# Nanobody variants against a Clostridium DUF4183 protein

The target is a DUF4183 domain-containing protein from Clostridium, possibly just one domain of it.

Target sequence: MASIEQFEYFELNPNEFNSTEIPVSIMPYVISEVFIDEVIPGNLIWINAVIGGVDNDNETKAASLNINLYKGNVFIPGKEIYSSYIEVDKDGDGDITNVPLSYVDPINKAATNVRYVLTVQLTSNVINVFIRGPITFTALRIRP

Starting nanobody binder, numbered sequentially along the chain: EVQLVESGGGLVQAGGSLRLSCVASGITLKNLQLAWYRQPPGNERDWVATIYRDITLYADSVKGRFTVSRDNAKNTLYLQMNSLEPEDTATYYCWDVDNRIWGQGTLVTVSS

Backbone model:
């Protein structure tokens, strides 16, 4: 029987969709971080996130976003432990996209103060792309 | 009234170092997401580095040579630039990502 040994989370406006306006650009934006106090080999870290309200208000250009998950505190290309890519068409019929992420990080080496960092960025310079919320980002340490 | 004022730019020879400062007034930097951008002559502003709390992120072109940091007691964002190359010549701006406020810029010229 698997057991949850630690639960960590970040929330932004969970009850208030369209209550924020985070501009997205080719600069990586740090959504948040979560920490797991300690891990041992055989632990699984289950990461879940929803980046709600992705909205491309550009009337002429589609936008593409990378959503990256890092383990640690330094952005290094190729060091993402999970990466996803979405395309959001140019502004049309009120298109709002919620982007889910679910990933399991298997632990092979004991460590303490393990950090997970979630970022978003555009792949090309398109103006008027926003994240309007809500946002959730959670981590569970599981002993299988 | 919120202001970001960069300083520390100037003329430096290739291989040299500079430290840029961005002093904030009217706002506390401690928990803000902050960035450095640069605008080479005749080009668009390019992202250089981001800091959020103790998380730092760098563009590939400056990784290993530049270090972003913040001194909360002085309400100041820094960019330490080492091993400078002529291609680093640009006006450098600090950017408050959360409040969408630019500084005025400081010019860095790297000569060969």
């Amino acid at each position: 029987m698997a057991s949850i040994e630690q639960f960590e989370y970040f929330e932004l406006n969970p009850n208030e969709f369209n209550s924020t306006e985070i501009p997205v650009s080719i600069m990586p934006y740090v959504i948040s971080e979560v920490f797991i106090d300690e891990v041992i080999p055989g632990n699984l870290i289950w990461i879940n996130a929803v980046i709600g309200g992705v909205d491309n208000d550009n009337e002429t250009k589609a936008a593409s976003l990378n959503i990256n998950l890092y383990k640690g505190n330094v952005f290094i290309p190729g060091k993402e432990i999970y990466s996803s890519y979405i395309e959001v068409d140019k502004d049309g019929d009120g298109d709002i996209t919620n982007v889910p992420l679910s990933y399991v990080d298997p632990i092979n080496k004991a460590a303490t103060n393990v950090r997970y960092v979630l970022t978003v960025q555009l792949t090309s310079n398109v103006i008027n792309v926003f994240i309007r919320g809500p946002i959730t980002f959670t981590a569970l340490r599981i002993r299988p | 009234e919120v202001q970001l004022v960069e300083s520390g730019g100037g003329l430096v020879q290739a291989g040299g170092s500079l430290r840029l400062s961005c002093v904030a007034s009217g706002i506390t930097l401690k928990n803000l997401q902050l960035a450095w951008y640069r605008q080479p002559p005749g080009n668009e502003r390019d992202w250089v580095a981001t800091i959020y709390r103790d998380i730092t992120l760098y563009a590939d072109s400056v990784k290993g040579r530049f270090t972003v940091s913040r001194d909360n007691a002085k309400n100041t964002l820094y960019l330490q630039m080492n091993s400078l190359e002529p291609e680093d010549t640009a006006t450098y701006y600090c950017w408050d990502v959360d409040n969408r406020i630019w500084g005025q810029g400081t010019l860095v010229t790297v000569s060969s």

None of these binders has been made or tested; all structures and binding effects are computed predictions.

## 1. R53F

The binder's R53, in CDR2, forms a salt bridge with the target's E33. Does R53F render the binder less effective at binding?

Prediction: Yes, less effective. No reliable pose emerges, probably because phenylalanine offers the glutamate neither a charge nor a hydrogen bond. The starting design remains the running best.

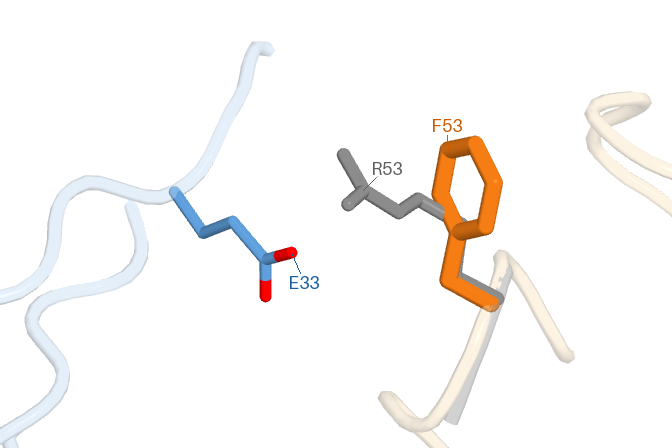
R53F near target E33, overlaid on the earlier pose, with the old side chain gray, the new one orange and the target blue. Only one of the repeated predictions is pictured each time, with dashes for its possible hydrogen bonds; the description keeps to bonds found in a majority of the models.

## 2. D98N

In CDR3, the binder's D98 only grazes target Y29. Would D98N leave it binding any differently from the running best?

Prediction: Yes, more strongly, and D98N is kept. Asparagine grazes Y29 too, so the contacts do not explain the gain. Shedding a charge at the interface's edge may help.

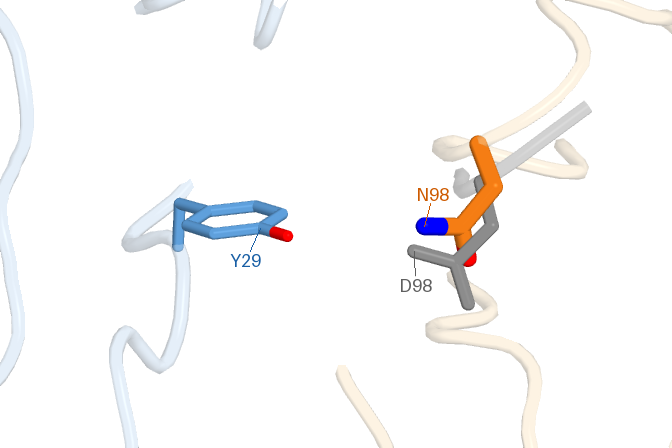
D98N beside target Y29.

## 3. Y52R, D54N and I55S

In the binder's CDR2, Y52 rests on target V30, and I55 against V30, E33, F75 and V117. D54 pairs with target R115 but lies near the like-charged E33. Do Y52R, D54N and I55S give better affinity than the running best has?

Prediction: No, far poorer affinity, with no dependable pose. Losing hydrophobic packing and a salt bridge could each matter, but their effects cannot be separated. All three edits are dropped.

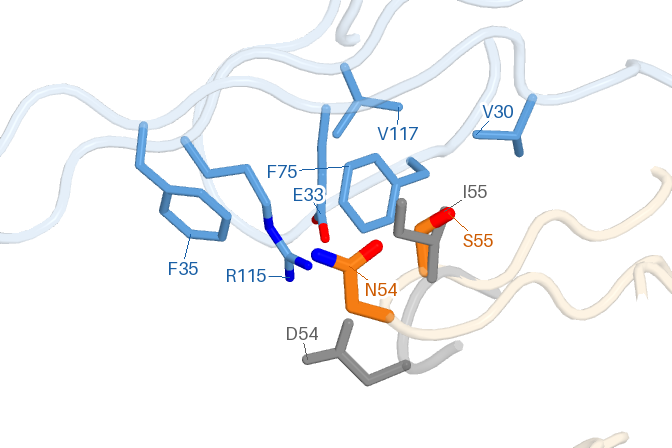
I55S and D54N on the earlier pose, with target V30, E33, F35, F75, R115 and V117.

## 4. Q33K, A35P and R100N

In CDR1, the binder's Q33 lies against target Y29 and V30, hydrogen-bonding to V30's backbone, while A35 brushes M27. Its CDR3 residue R100 touches target P23 and holds E21 by a salt bridge and a backbone hydrogen bond. Do Q33K, A35P and R100N make the binder less effective?

Prediction: Yes, much less effective, and none is kept. The placement becomes uncertain. Disrupted polar contacts or a backbone distorted by proline could be responsible.

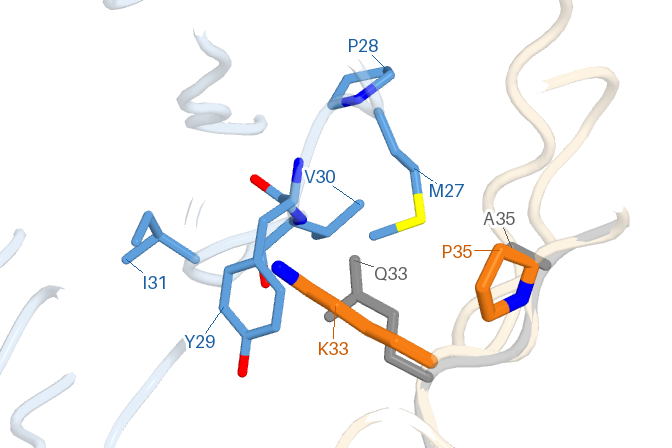
Q33K and A35P on the earlier pose, with target M27, P28, Y29, V30 and I31.

## 5. L57M

The binder's L57, in CDR2, sits against target P28 and F75. Would L57M change how it binds?

Prediction: Yes, it binds far more strongly, and L57M joins the running best. Methionine keeps both contacts and adds target T119. Elsewhere, binder T50 gains contact with M27, while binder K63 loses I76. A longer, flexible, nonpolar side chain probably fits this largely hydrophobic patch better.

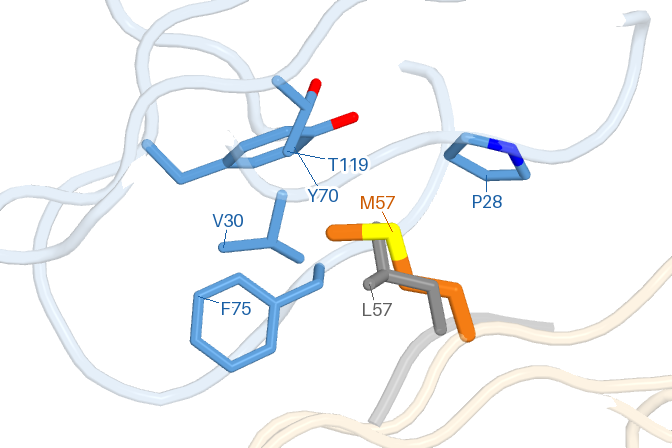
L57M among target P28, V30, Y70, F75 and T119.

## 6. L32N

The binder's L32, in CDR1, has no lasting contact with the target. Does L32N improve on the running best's affinity?

Prediction: No, about equal affinity, so the edit is not adopted. Asparagine makes no steady contact either, which likely explains the tolerance, although binder A35 now settles against target M27.

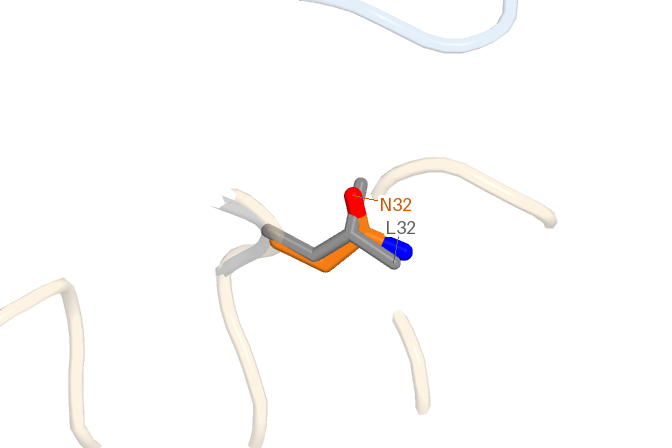
L32N, with no target residue near enough to draw.

## 7. Q33L

The binder's Q33 still contacts target Y29 and V30 and hydrogen-bonds to V30's backbone. Does Q33L render it less effective at binding?

Prediction: Yes, far less effective, and Q33 stays. No convincing pose is found. Leucine could suit these hydrophobic neighbours, but its side chain cannot hydrogen-bond, suggesting that the amide's link to the target strand matters.

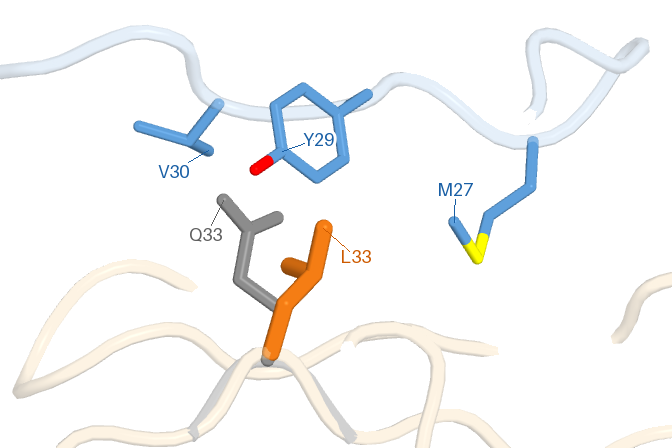
Q33L on the earlier pose, with target M27, Y29 and V30.

## 8. R53V, N98M and R100K

The binder's R53 pairs with target E33, N98 skims Y29, and R100 engages E21 and P23. Would R53V, N98M and R100K leave it binding any differently?

Prediction: Yes, much more weakly, without a trustworthy pose, and the set is discarded. Valine cannot form the E33 salt bridge, and lysine keeps arginine's charge but not its hydrogen-bonding geometry. No single edit can be blamed.

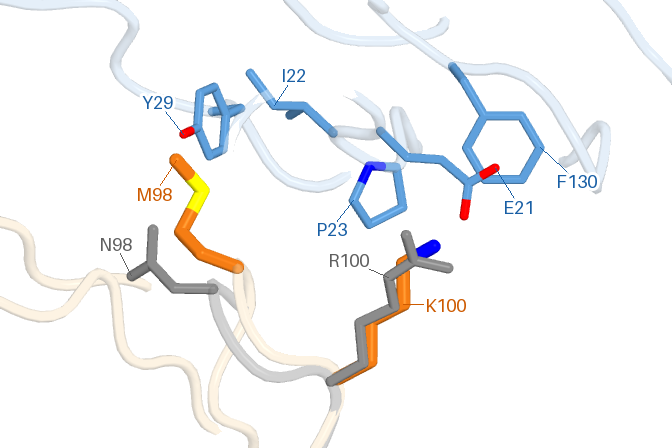
R100K and N98M on the earlier pose, with target E21, I22, P23, Y29 and F130.

## 9. A35M

The binder's A35 makes only glancing contact with target M27. Does A35M give better affinity than the running best has?

Prediction: No, far poorer affinity, so alanine stays. The complex has no well-defined pose. Target M27 already meets binder Y37, W47, T50 and V97, so a long side chain here probably crowds it.

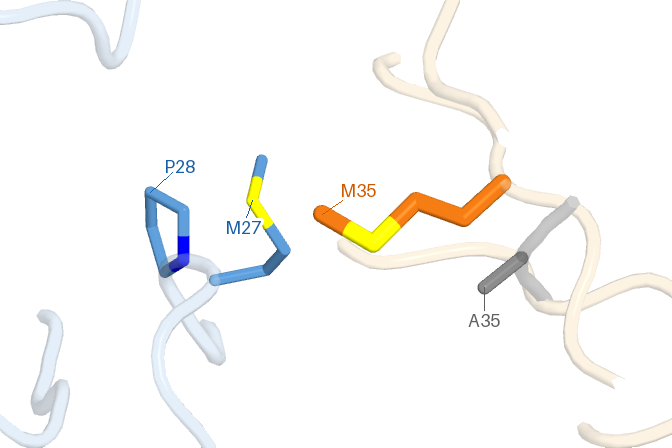
A35M near target M27 and P28.

## 10. Q33F, R53Q and D54L

The binder's Q33 hydrogen-bonds to target V30's backbone, while R53 and D54 form salt bridges with target E33 and R115. Do Q33F, R53Q and D54L make it a less effective binder?

Prediction: Yes, far less effective, and no reliable pose remains. The edits remove an amide and both charges together, a plausible cause, though each one's share is unknown. None is carried forward.

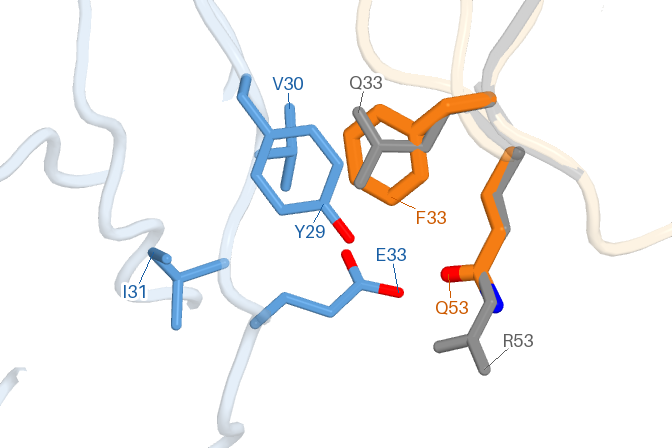
Q33F and R53Q on the earlier pose, with target Y29, V30, I31 and E33.

## 11. M57Q

The binder's M57 nestles against target P28, F75 and T119. Would M57Q leave it binding any differently from the running best?

Prediction: Yes, far more weakly, with its placement in doubt, so M57 stays. Glutamine has similar reach but a polar tip. Since leucine also supports a pose, this patch appears to need nonpolar character as well as length.

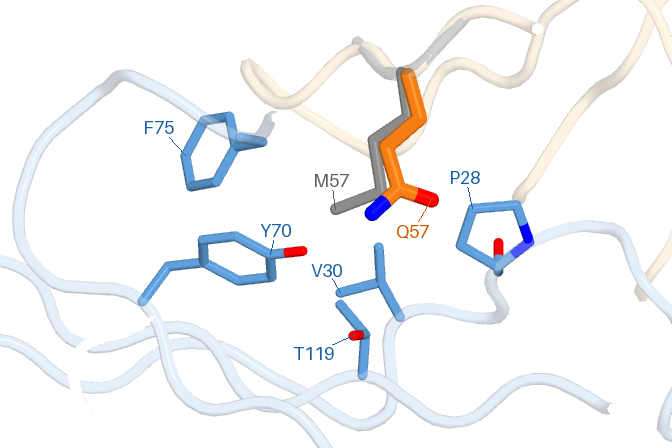
M57Q on the earlier pose, with target P28, V30, Y70, F75 and T119.

## 12. V97I

In CDR3, the binder's V97 leans on target M27 and Y29. Does V97I give it better affinity?

Prediction: No, poorer affinity, and valine is retained. Isoleucine touches the same two residues, so the contacts offer no explanation. Its extra carbon may overfill a snug space.

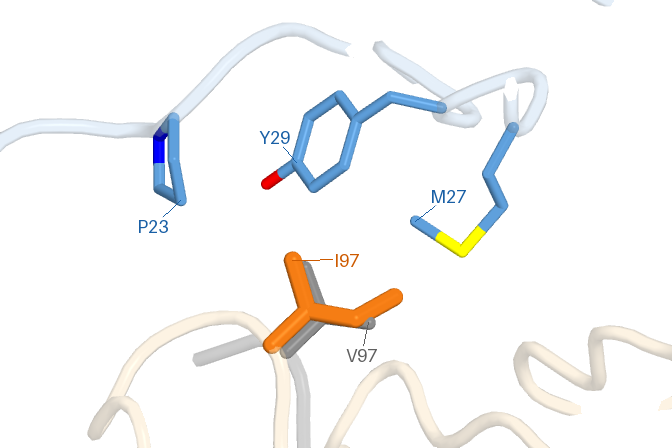
V97I beside target P23, M27 and Y29.

## 13. L32N, Q33N and Y52F

The binder's L32 has no steady target contact, Q33 meets target Y29 and V30 and bonds to V30's backbone, and Y52 rests on V30. Do L32N, Q33N and Y52F render it less effective at binding?

Prediction: No, more effective, and all three enter the running best. N32 still has no steady partner, N33 preserves glutamine's contacts, hydrogen bond included, and F52 stays on V30. Elsewhere, binder A35 gains contact with target M27, M57 reaches Y70, and N98 hydrogen-bonds to Y29.

A shorter amide or a ring without its hydroxyl may let the surfaces fit more closely. L32N alone made little difference, but no one edit can be credited.

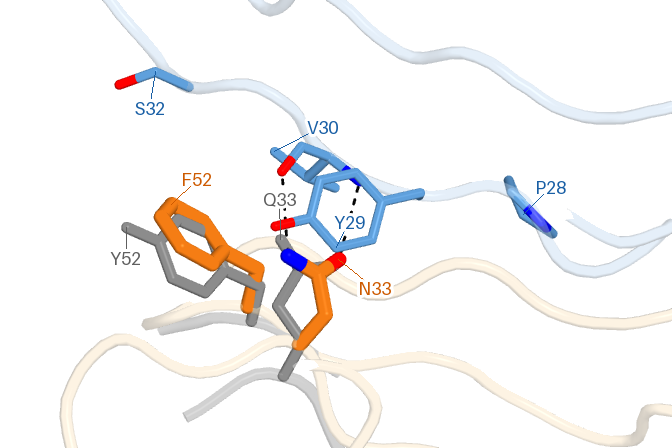
Q33N and Y52F with target P28, Y29, V30 and S32.

## 14. R53H

The binder's R53 still forms its salt bridge with target E33. Would R53H change how it binds?

Prediction: Yes, it binds more weakly, so arginine stays. Histidine makes a hydrogen bond to E33 in place of the salt bridge. Being shorter and mostly neutral, it is likely only a partial substitute. Together with R53F, this points to a preference for positive charge.

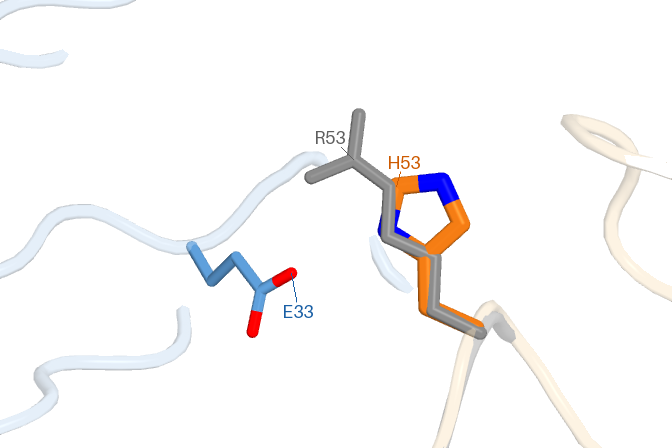
R53H beside target E33.

## 15. N33R

The binder's N33 touches target Y29 and V30 and hydrogen-bonds to V30's backbone. Does N33R give better affinity than the running best has?

Prediction: No, far poorer affinity, with no credible pose, and the edit is dropped. Arginine can donate hydrogen bonds, but is probably too large and too highly charged for a site that accepts neutral amides.

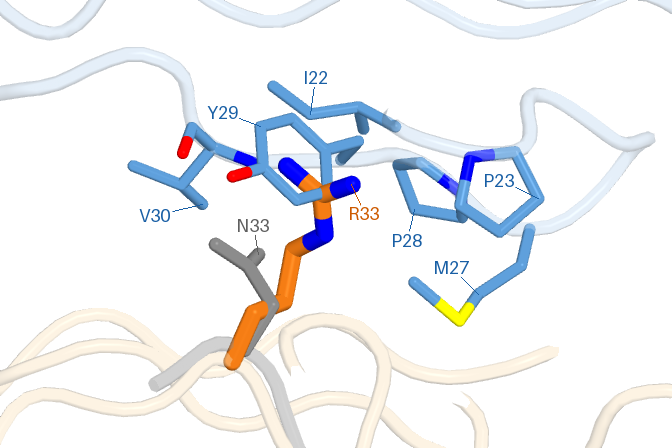
N33R on the earlier pose, with target I22, P23, M27, P28, Y29 and V30.

## 16. N33L

The binder's N33 again sits against target Y29 and V30, with its bond to the backbone. Does N33L render the binder less effective?

Prediction: Yes, much less effective, and N33 stays. The pose is again uncertain. Leucine is close to asparagine in shape, so, as with Q33L, the missing polar group is the likely cause.

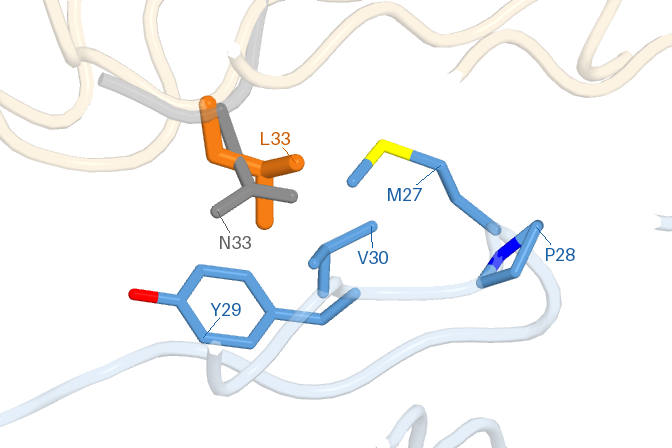
N33L on the earlier pose, with target M27, P28, Y29 and V30.

## What this target wants from a binder

The overall best is variant 13, carrying L32N, Q33N, Y52F, L57M and D98N. Its modelled interface is confident, and it is predicted to bind far better than the starting design.

Final sequence: EVQLVESGGGLVQAGGSLRLSCVASGITLKNNNLAWYRQPPGNERDWVATIFRDITMYADSVKGRFTVSRDNAKNTLYLQMNSLEPEDTATYYCWDVNNRIWGQGTLVTVSS

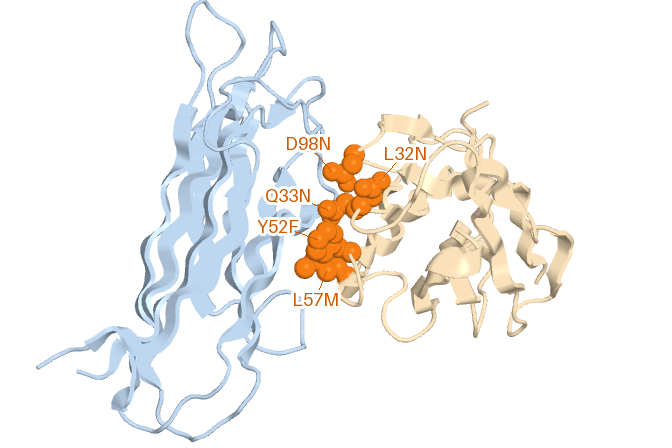
The whole final complex, target pale blue and binder pale orange, with side chains that differ from the start as orange spheres.

The predictions favor a closely fitted, largely hydrophobic centre. Around target M27, that means a small alanine at binder position 35 and valine at 97, alongside Y37, W47 and T50. Binder F52 and I55 cover target V30, and methionine at 57 best suits the patch formed by target P28, Y70, F75 and T119.

They also favor particular polar partners: a neutral amide at binder position 33 for target V30's backbone, arginine at 53 for target E33, and asparagine over aspartate at 98 beside target Y29. Binder D54 and R100 form salt bridges with target R115 and E21, although, like I55, they were changed only alongside other residues.

The predictions argue against extra bulk at binder positions 35 and 97, leucine or arginine at 33, a polar tip at 57, and giving up the positive charge at 53.